Designing a minibinder against a bacterial CPCC domain protein

The target is a cysteine-rich CPCC domain-containing protein from bacteria, and the sequence used here may be one domain of it.

Target sequence: MADLPHRCPCCGCKTLATRGAYDICPVCFWEDDGQDDDDADDVRGGPNGDLSLTAGRANYRLFGASREQDLPHVRRPNPHEIADDS

Starting minibinder, 65 residues: SMEEEKERVRAEVVAENPDLSDSQLREIAGFFNDVIKHPGNIASVDLFREKLEAKIANLKLAAAQ

Predicted structure:
Amino acid sequence: MADLPHRCPCCGCKTLATRGAYDICPVCFWEDDGQDDDDADDVRGGPNGDLSLTAGRANYRLFGASREQDLPHVRRPNPHEIADDS
Amino acid sequence: SMEEEKERVRAEVVAENPDLSDSQLREIAGFFNDVIKHPGNIASVDLFREKLEAKIANLKLAAAQ
């Protein structure tokens, strides 16, 4: 119950119960519309606005959230959300 | 159609939340547009309502701090 099976494609943390269900990652606040590596450069204009997944990943690395406006709402990942499960 | 039913649900749920700001409405519009463009992501009207209500609840929490 504490471990969720899917990694957020933006921050890599195990925060998603399913993929593509529009759940919001609590660590980086990316809204999972189903984007992943194969369409990471696409700007879909959906729940993540003008961001591609590539841009969201860059933002997370730079300031800790997928979008600057979501900084007040993010949190540091728990250790089990980072841990290698393969 | 599933799209028409999701549109009707979106209109109903938004009407039930008259205190949504213009910014919050734009977030909902982006969410809805993506749902319609990728119908396999949310395959039922019941699941769509659940996700839409969760989206609105999160937007309100963010606004309240």

The site on the target combines strand residues, including Tyr22, Asp23, Phe29 and Glu31, with loops carrying Gly20, Ala21, Asp33, Arg44, Pro47 and His73. The binder meets it with helix 2, helix 3 and the loop between them. Nothing here is measured: structures and outcomes alike are computed predictions. Each variant is made from the current lead, initially the starting design, and compared with it.

1. Is predicted binding to the target preserved, improved or reduced following N41H? Result: Greatly reduced. Asn41, in the binder's loop, rests against the target's Gly20 and Tyr22 and hydrogen bonds to Tyr22 and the Asp33 backbone. The variant has no reliable pose, so it is only an inference that a rigid ring fits poorly in place of the amide.

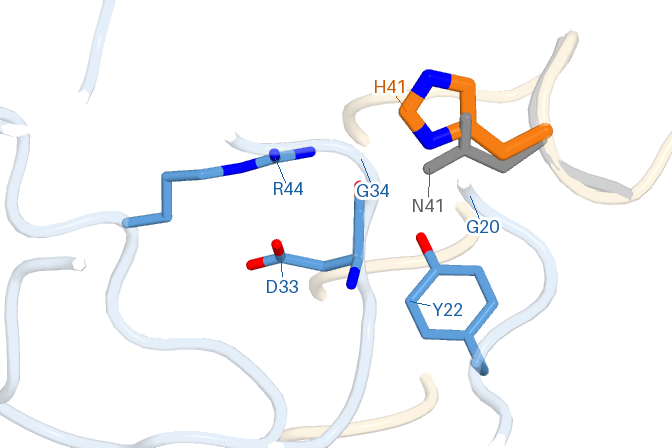
N41H overlaid on the lead's pose, with the old side chain gray, the new one orange and target residues including Gly20, Tyr22 and Asp33 blue. Only one of the repeated predictions is pictured each time, with dashes for its possible hydrogen bonds; the text follows the consensus of the predictions, so the two can differ.

2. Can you tell whether N41K damages the modelled interface? Result: Yes, binding likely suffers badly. The binder cannot be placed with confidence. Lysine is flexible and can donate hydrogen bonds, but its long, charged side chain may be a poor substitute for a neutral amide beside the target's backbone.

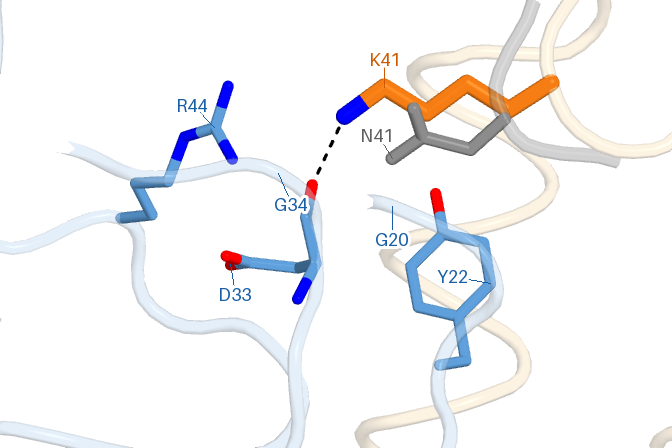
N41K with the target's Gly20, Tyr22 and Asp33.

3. Is the H38E variant predicted to bind more tightly than the current lead? Result: No, far less tightly. The binder's loop residue His38 lies against the target's Arg44 and hydrogen bonds to it. Glutamate could in principle pair with arginine, yet no dependable pose emerges, suggesting that opposite charge does not replace what the ring provides.

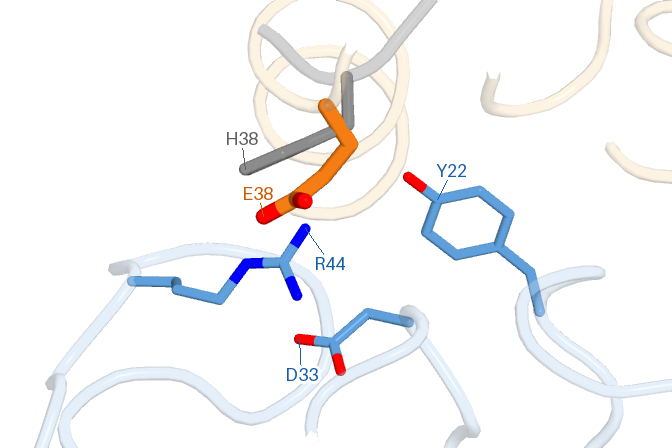
H38E overlaid on the lead's pose, with the target's Tyr22, Asp33 and Arg44.

4. In your view, does K55H+A62T leave the target bound more firmly? Result: Yes, more firmly in the prediction, and this variant becomes the current lead. On helix 3, His55 trades the salt bridge of Lys55 with the target's Glu31 for a hydrogen bond and also reaches Pro47. Ala62 lay against the target's His73, whereas Thr62 only grazes Gln69 and Asp70. Elsewhere, the binder's Phe31 gains contact with the target's Pro47, and its Asn58 and Leu61 with Phe29. The binder's Glu27 loses its salt bridge to Arg67, and Asn41 its hydrogen bond to Tyr22. Broader packing may outweigh these losses, though neither mutation can be credited alone.

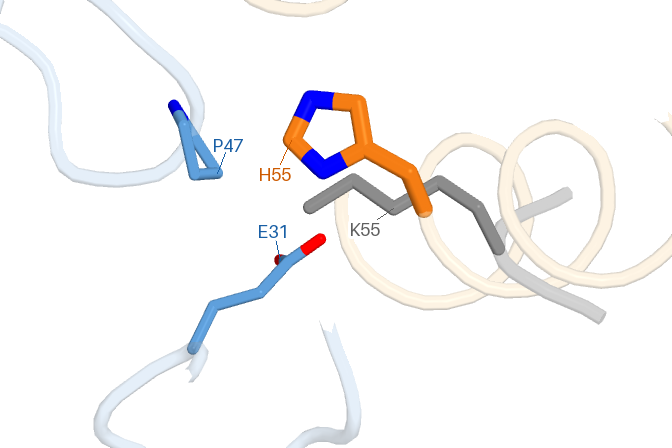
K55H with the target's Glu31 and Pro47.

5. Does Q65F leave predicted binding better or worse? Result: Much worse. Gln65, the binder's last residue, only brushes the target's Gln69, yet with phenylalanine there the binder has no trustworthy placement. So slight a contact does not explain the loss.

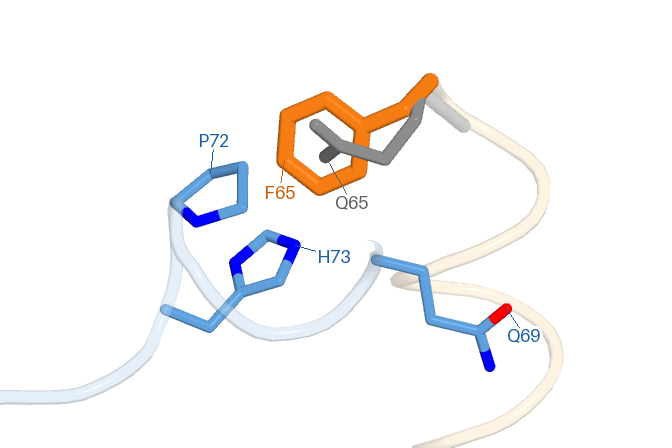
Q65F overlaid on the lead's pose, with the target's Gln69, Pro72 and His73.

6. Does N41Q compromise binding relative to the current lead? Result: No, it is a predicted improvement and is carried forward. Gln41 keeps the hydrogen bonds that Asn41 makes in the lead to the target's backbone at Gly20 and Asp33, and adds packing against Tyr22. An extra methylene apparently lets the same amide hold the backbone while the chain meets the ring.

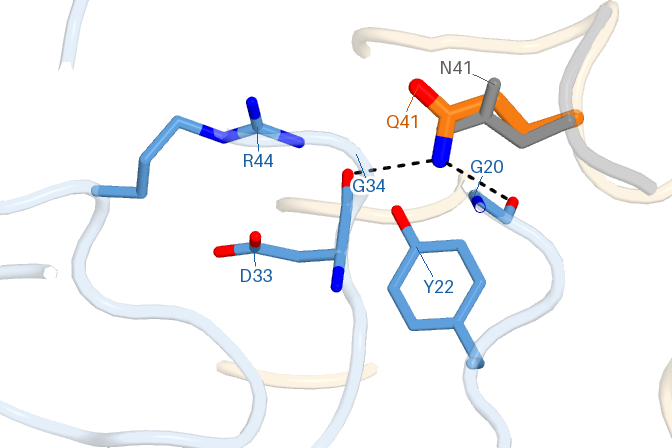
N41Q with the target's Gly20, Tyr22 and Asp33.

7. Is modelled binding preserved, improved or reduced following H55G? Result: Sharply reduced. The pose becomes uncertain. Glycine removes the side chain that hydrogen bonds to the target's Glu31 and touches Pro47, and its flexibility may also weaken helix 3.

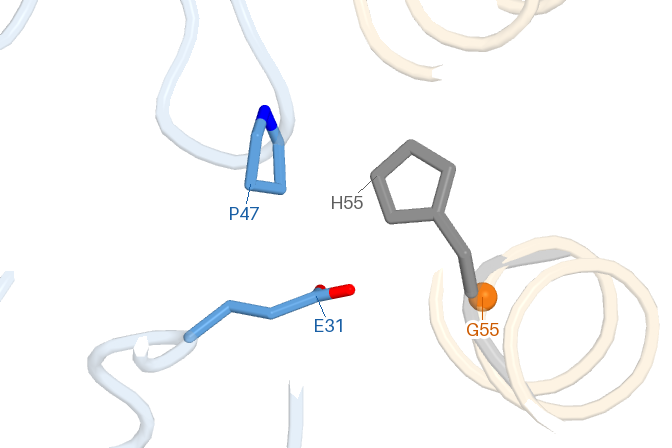
H55G overlaid on the lead's pose, with the target's Glu31 and Pro47.

8. Would you say that E27H+V35I damages the interface? Result: Yes, binding is expected to suffer greatly. On helix 2, Glu27 has no steady target contact, and His27 only skims the target's Gly46 and Gly49. Ile35 meets the target's Tyr22 as valine does. However, the binder's Asp34 loses its backbone hydrogen bond to Tyr22, and its Leu61 leaves Phe29. The binder may sit differently, but the mutations' effects cannot be separated.

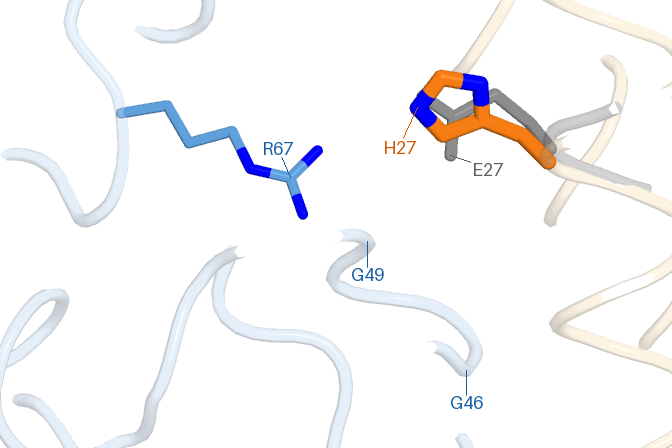
E27H with the target's Gly46, Gly49 and Arg67.

9. Is the F31Y+L61A variant expected to bind more tightly than the current lead? Result: No, far less tightly. In the lead, Phe31 on helix 2 packs against the target's Tyr22 and Pro47, and Leu61 on helix 3 against Phe29 and His73. The variant yields no convincing pose. The added hydroxyl, the shortened side chain or both could disturb these largely nonpolar contacts.

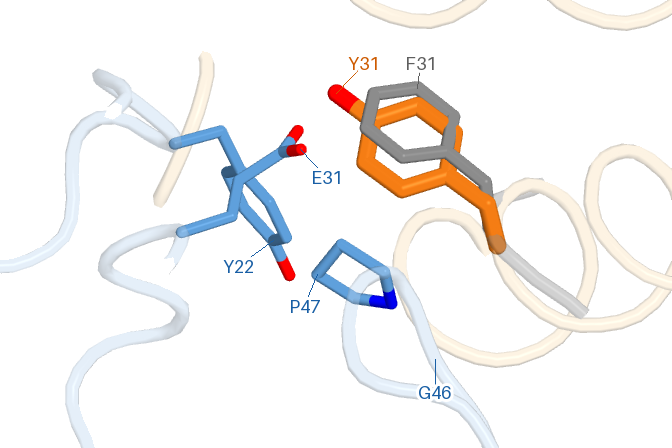
F31Y overlaid on the lead's pose, with the target's Tyr22, Glu31 and Pro47.

10. Would you expect H38D to leave the target bound more firmly? Result: No, the prediction is much less firmly. No reliable pose is found. Like glutamate, aspartate removes the ring that lies on the target's Arg44, and it may bring unwelcome negative charge near the binder's Asp34, which already pairs with that arginine.

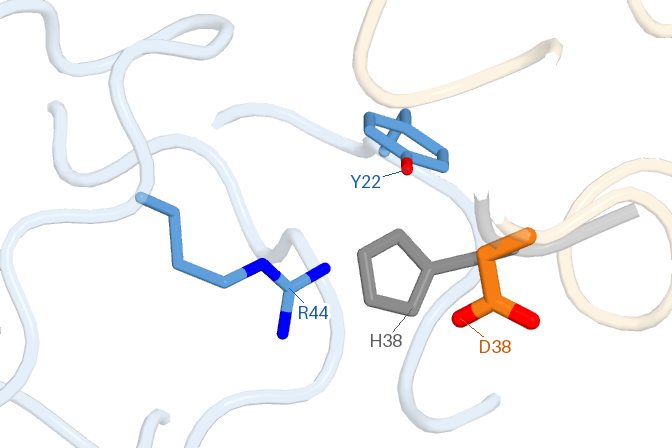
H38D overlaid on the lead's pose, with the target's Tyr22 and Arg44.

11. Is computed binding better or worse with Q41L? Result: Far worse. The binder's placement is unresolved. Leucine could offer packing, but its side chain cannot hydrogen bond to the target's backbone at Gly20 and Asp33, which suggests that the amide matters.

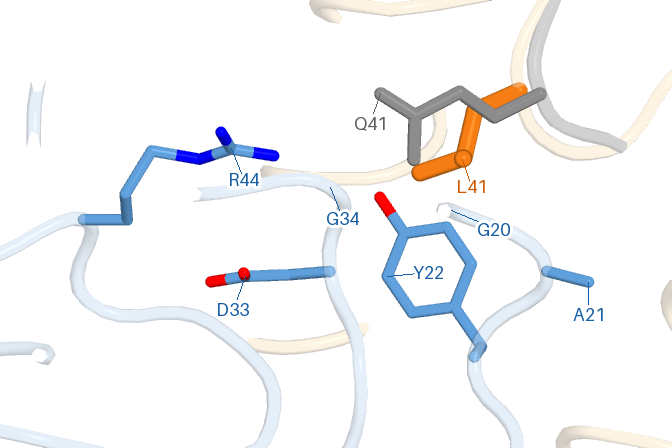
Q41L overlaid on the lead's pose, with the target's Gly20, Tyr22 and Asp33.

12. Does L61N compromise predicted binding? Result: Yes, severely. No credible pose remains. Asparagine is close to leucine in shape but polar, so the target's Phe29 and His73 probably favor a hydrophobic partner. Asparagine is also less suited to a helix.

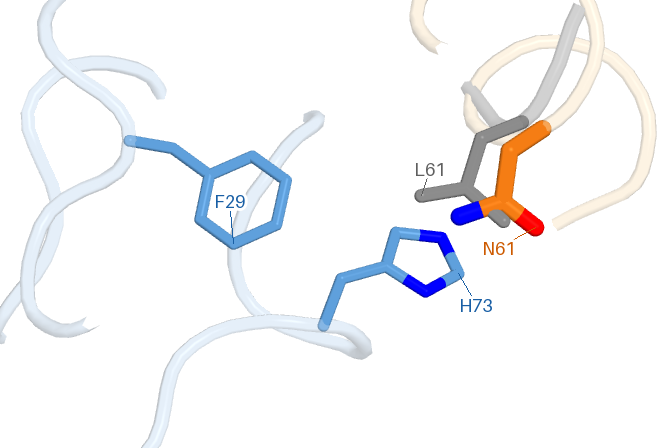
L61N overlaid on the lead's pose, with the target's Phe29 and His73.

13. Following D34H, is predicted binding preserved, improved or reduced? Result: Greatly reduced. Asp34 on helix 2 hydrogen bonds to the target's Tyr22, forms a salt bridge with Arg44 and fits against Tyr22, Gly46 and Pro47. Histidine would ease repulsion from the target's nearby Asp33, but gives no dependable pose. Losing the salt bridge and adding bulk probably cost more than that relief returns.

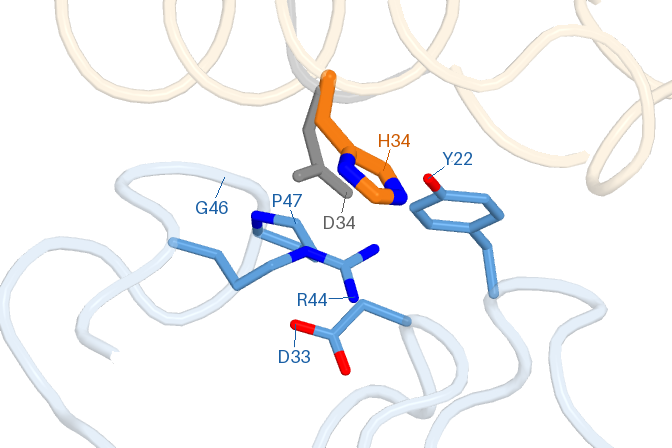
D34H overlaid on the lead's pose, with the target's Tyr22, Asp33 and Arg44.

14. Can you judge whether F31Q damages the modelled interface? Result: Yes, binding likely suffers heavily. The pose is again in doubt. A flexible polar side chain presumably cannot cover the target's Tyr22 and Pro47 as the phenyl ring does.

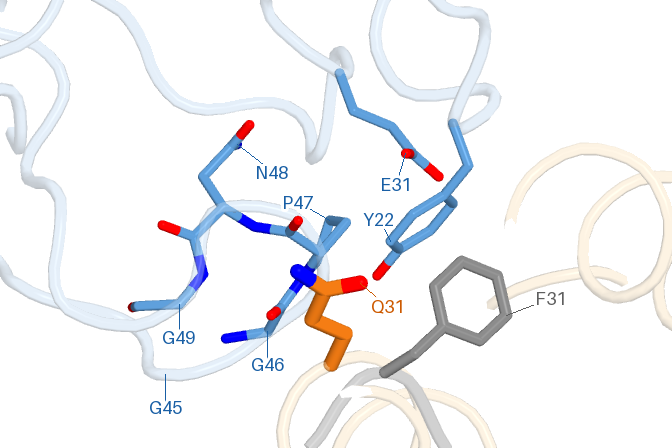
F31Q overlaid on the lead's pose, with the target's Tyr22, Gly46 and Pro47.

15. Does the N58K variant bind more tightly than the current lead? Result: Yes, it is predicted to bind more tightly, and it becomes the current lead. Lys58 on helix 3 retains the packing of Asn58 against the target's Ile24 and Phe29, adding a hydrogen bond to the Phe29 backbone and a salt bridge with Glu31. Lysine seems to suit this mixed surface, with a hydrocarbon stem for the nonpolar residues and a charged tip for the acid.

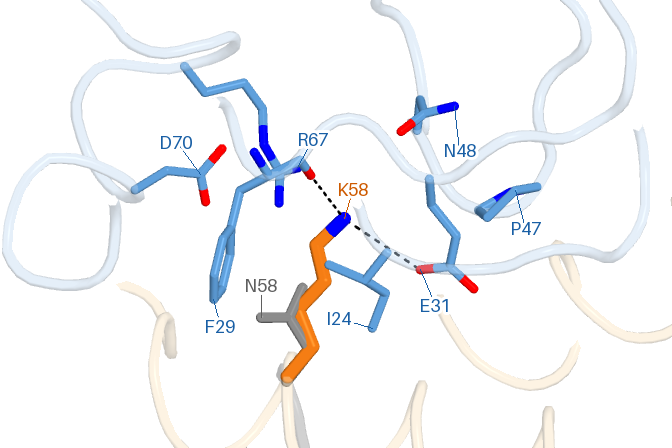
N58K with the target's Ile24, Phe29 and Glu31.

16. On this new lead, do you think H38E leaves the target bound more firmly? Result: No, less firmly in the prediction. This time there is a pose to inspect, and Glu38 makes no lasting contact with the target, even with Arg44. The binder's Gln41 also loses its packing on Gly20, and its Lys58 the hydrogen bond to Phe29, although Thr62 gains contact with the target's Asp70. His38 may therefore help seat the wider interface.

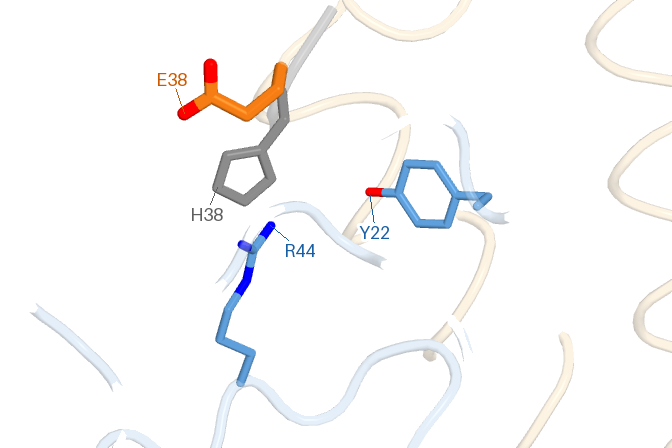
H38E with the target's Tyr22 and Arg44.

17. Does L61F make modelled binding better or worse? Result: Worse. Like Leu61 in the current lead, Phe61 packs against the target's Phe29 and His73 and makes a backbone hydrogen bond to His73. The unchanged contacts do not account for the decline.

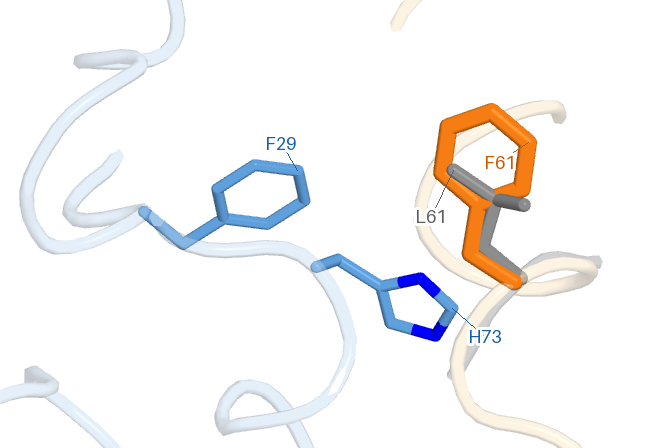
L61F with the target's Phe29 and His73.

18. Does Q41F+K58E compromise binding relative to the current lead? Result: Yes, predicted binding falls steeply. The binder cannot be placed reliably. Phe41 lacks the amide that holds the target's backbone, while Glu58 puts an acid where lysine pairs with the target's Glu31. Either or both could be responsible.

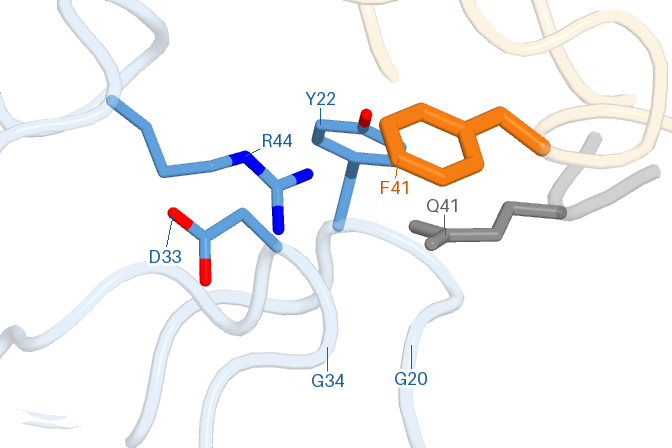
Q41F overlaid on the lead's pose, with the target's Gly20, Tyr22 and Asp33.

19. Is computed binding preserved, improved or reduced following K51M+L61F? Result: Greatly reduced. Lys51 on helix 3 packs against the target's Ala21 and Tyr22, hydrogen bonds to the Ala21 backbone and forms a salt bridge with Asp23. Met51 keeps only the Tyr22 contact, while Phe61 holds the target's His73 but loses Phe29. Since L61F alone costs less, losing the lysine's charged tip probably adds to the damage.

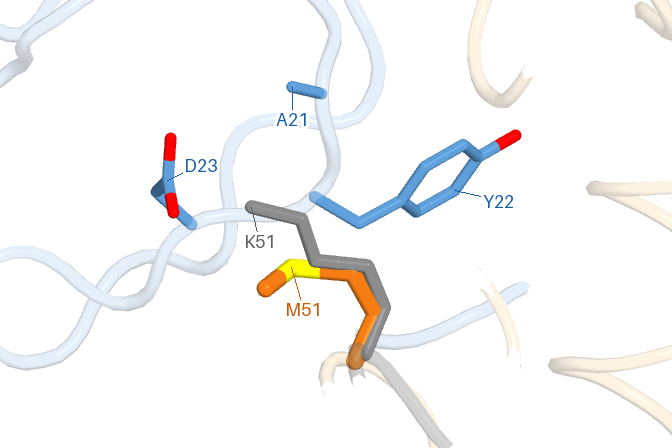
K51M with the target's Ala21, Tyr22 and Asp23.

The best design overall is variant 15, which carries N41Q+K55H+N58K+A62T. It is predicted to bind far better than the starting design, and its interface is modelled with confidence.

Final sequence: SMEEEKERVRAEVVAENPDLSDSQLREIAGFFNDVIKHPGQIASVDLFREKLEAHIAKLKLTAAQ

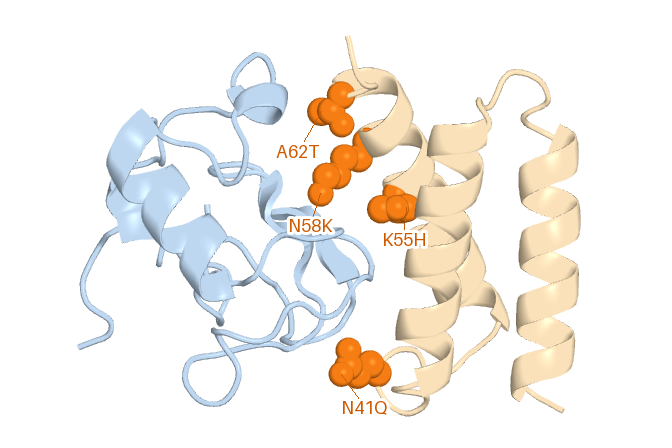
The final complex, with the target pale blue, the binder pale orange and the side chains that differ from the start as orange spheres.

On helix 2, the predictions favor a phenyl ring at position 31 against the target's Tyr22 and Pro47, and aspartate at 34 linking Tyr22 and Arg44. The binder's Val35 and Ile42 complete the packing around Tyr22, though neither is tested alone. In the loop, they favor histidine at 38 against the target's Arg44 and a neutral amide at 41, preferably glutamine, for the backbone of Gly20 and Asp33.

On helix 3, they favor side chains that both pack and engage the target's acids: lysine at 51 for Asp23, and histidine at 55 and lysine at 58 for Glu31. The gain that comes with His55 cannot be separated from Thr62. At 61, leucine is the preferred partner for the target's Phe29 and His73.

The predictions argue against acids at binder position 38, histidine, lysine or leucine at 41, histidine at 34, glycine at 55, polar amides at 31 or 61, and phenylalanine at 61 or 65.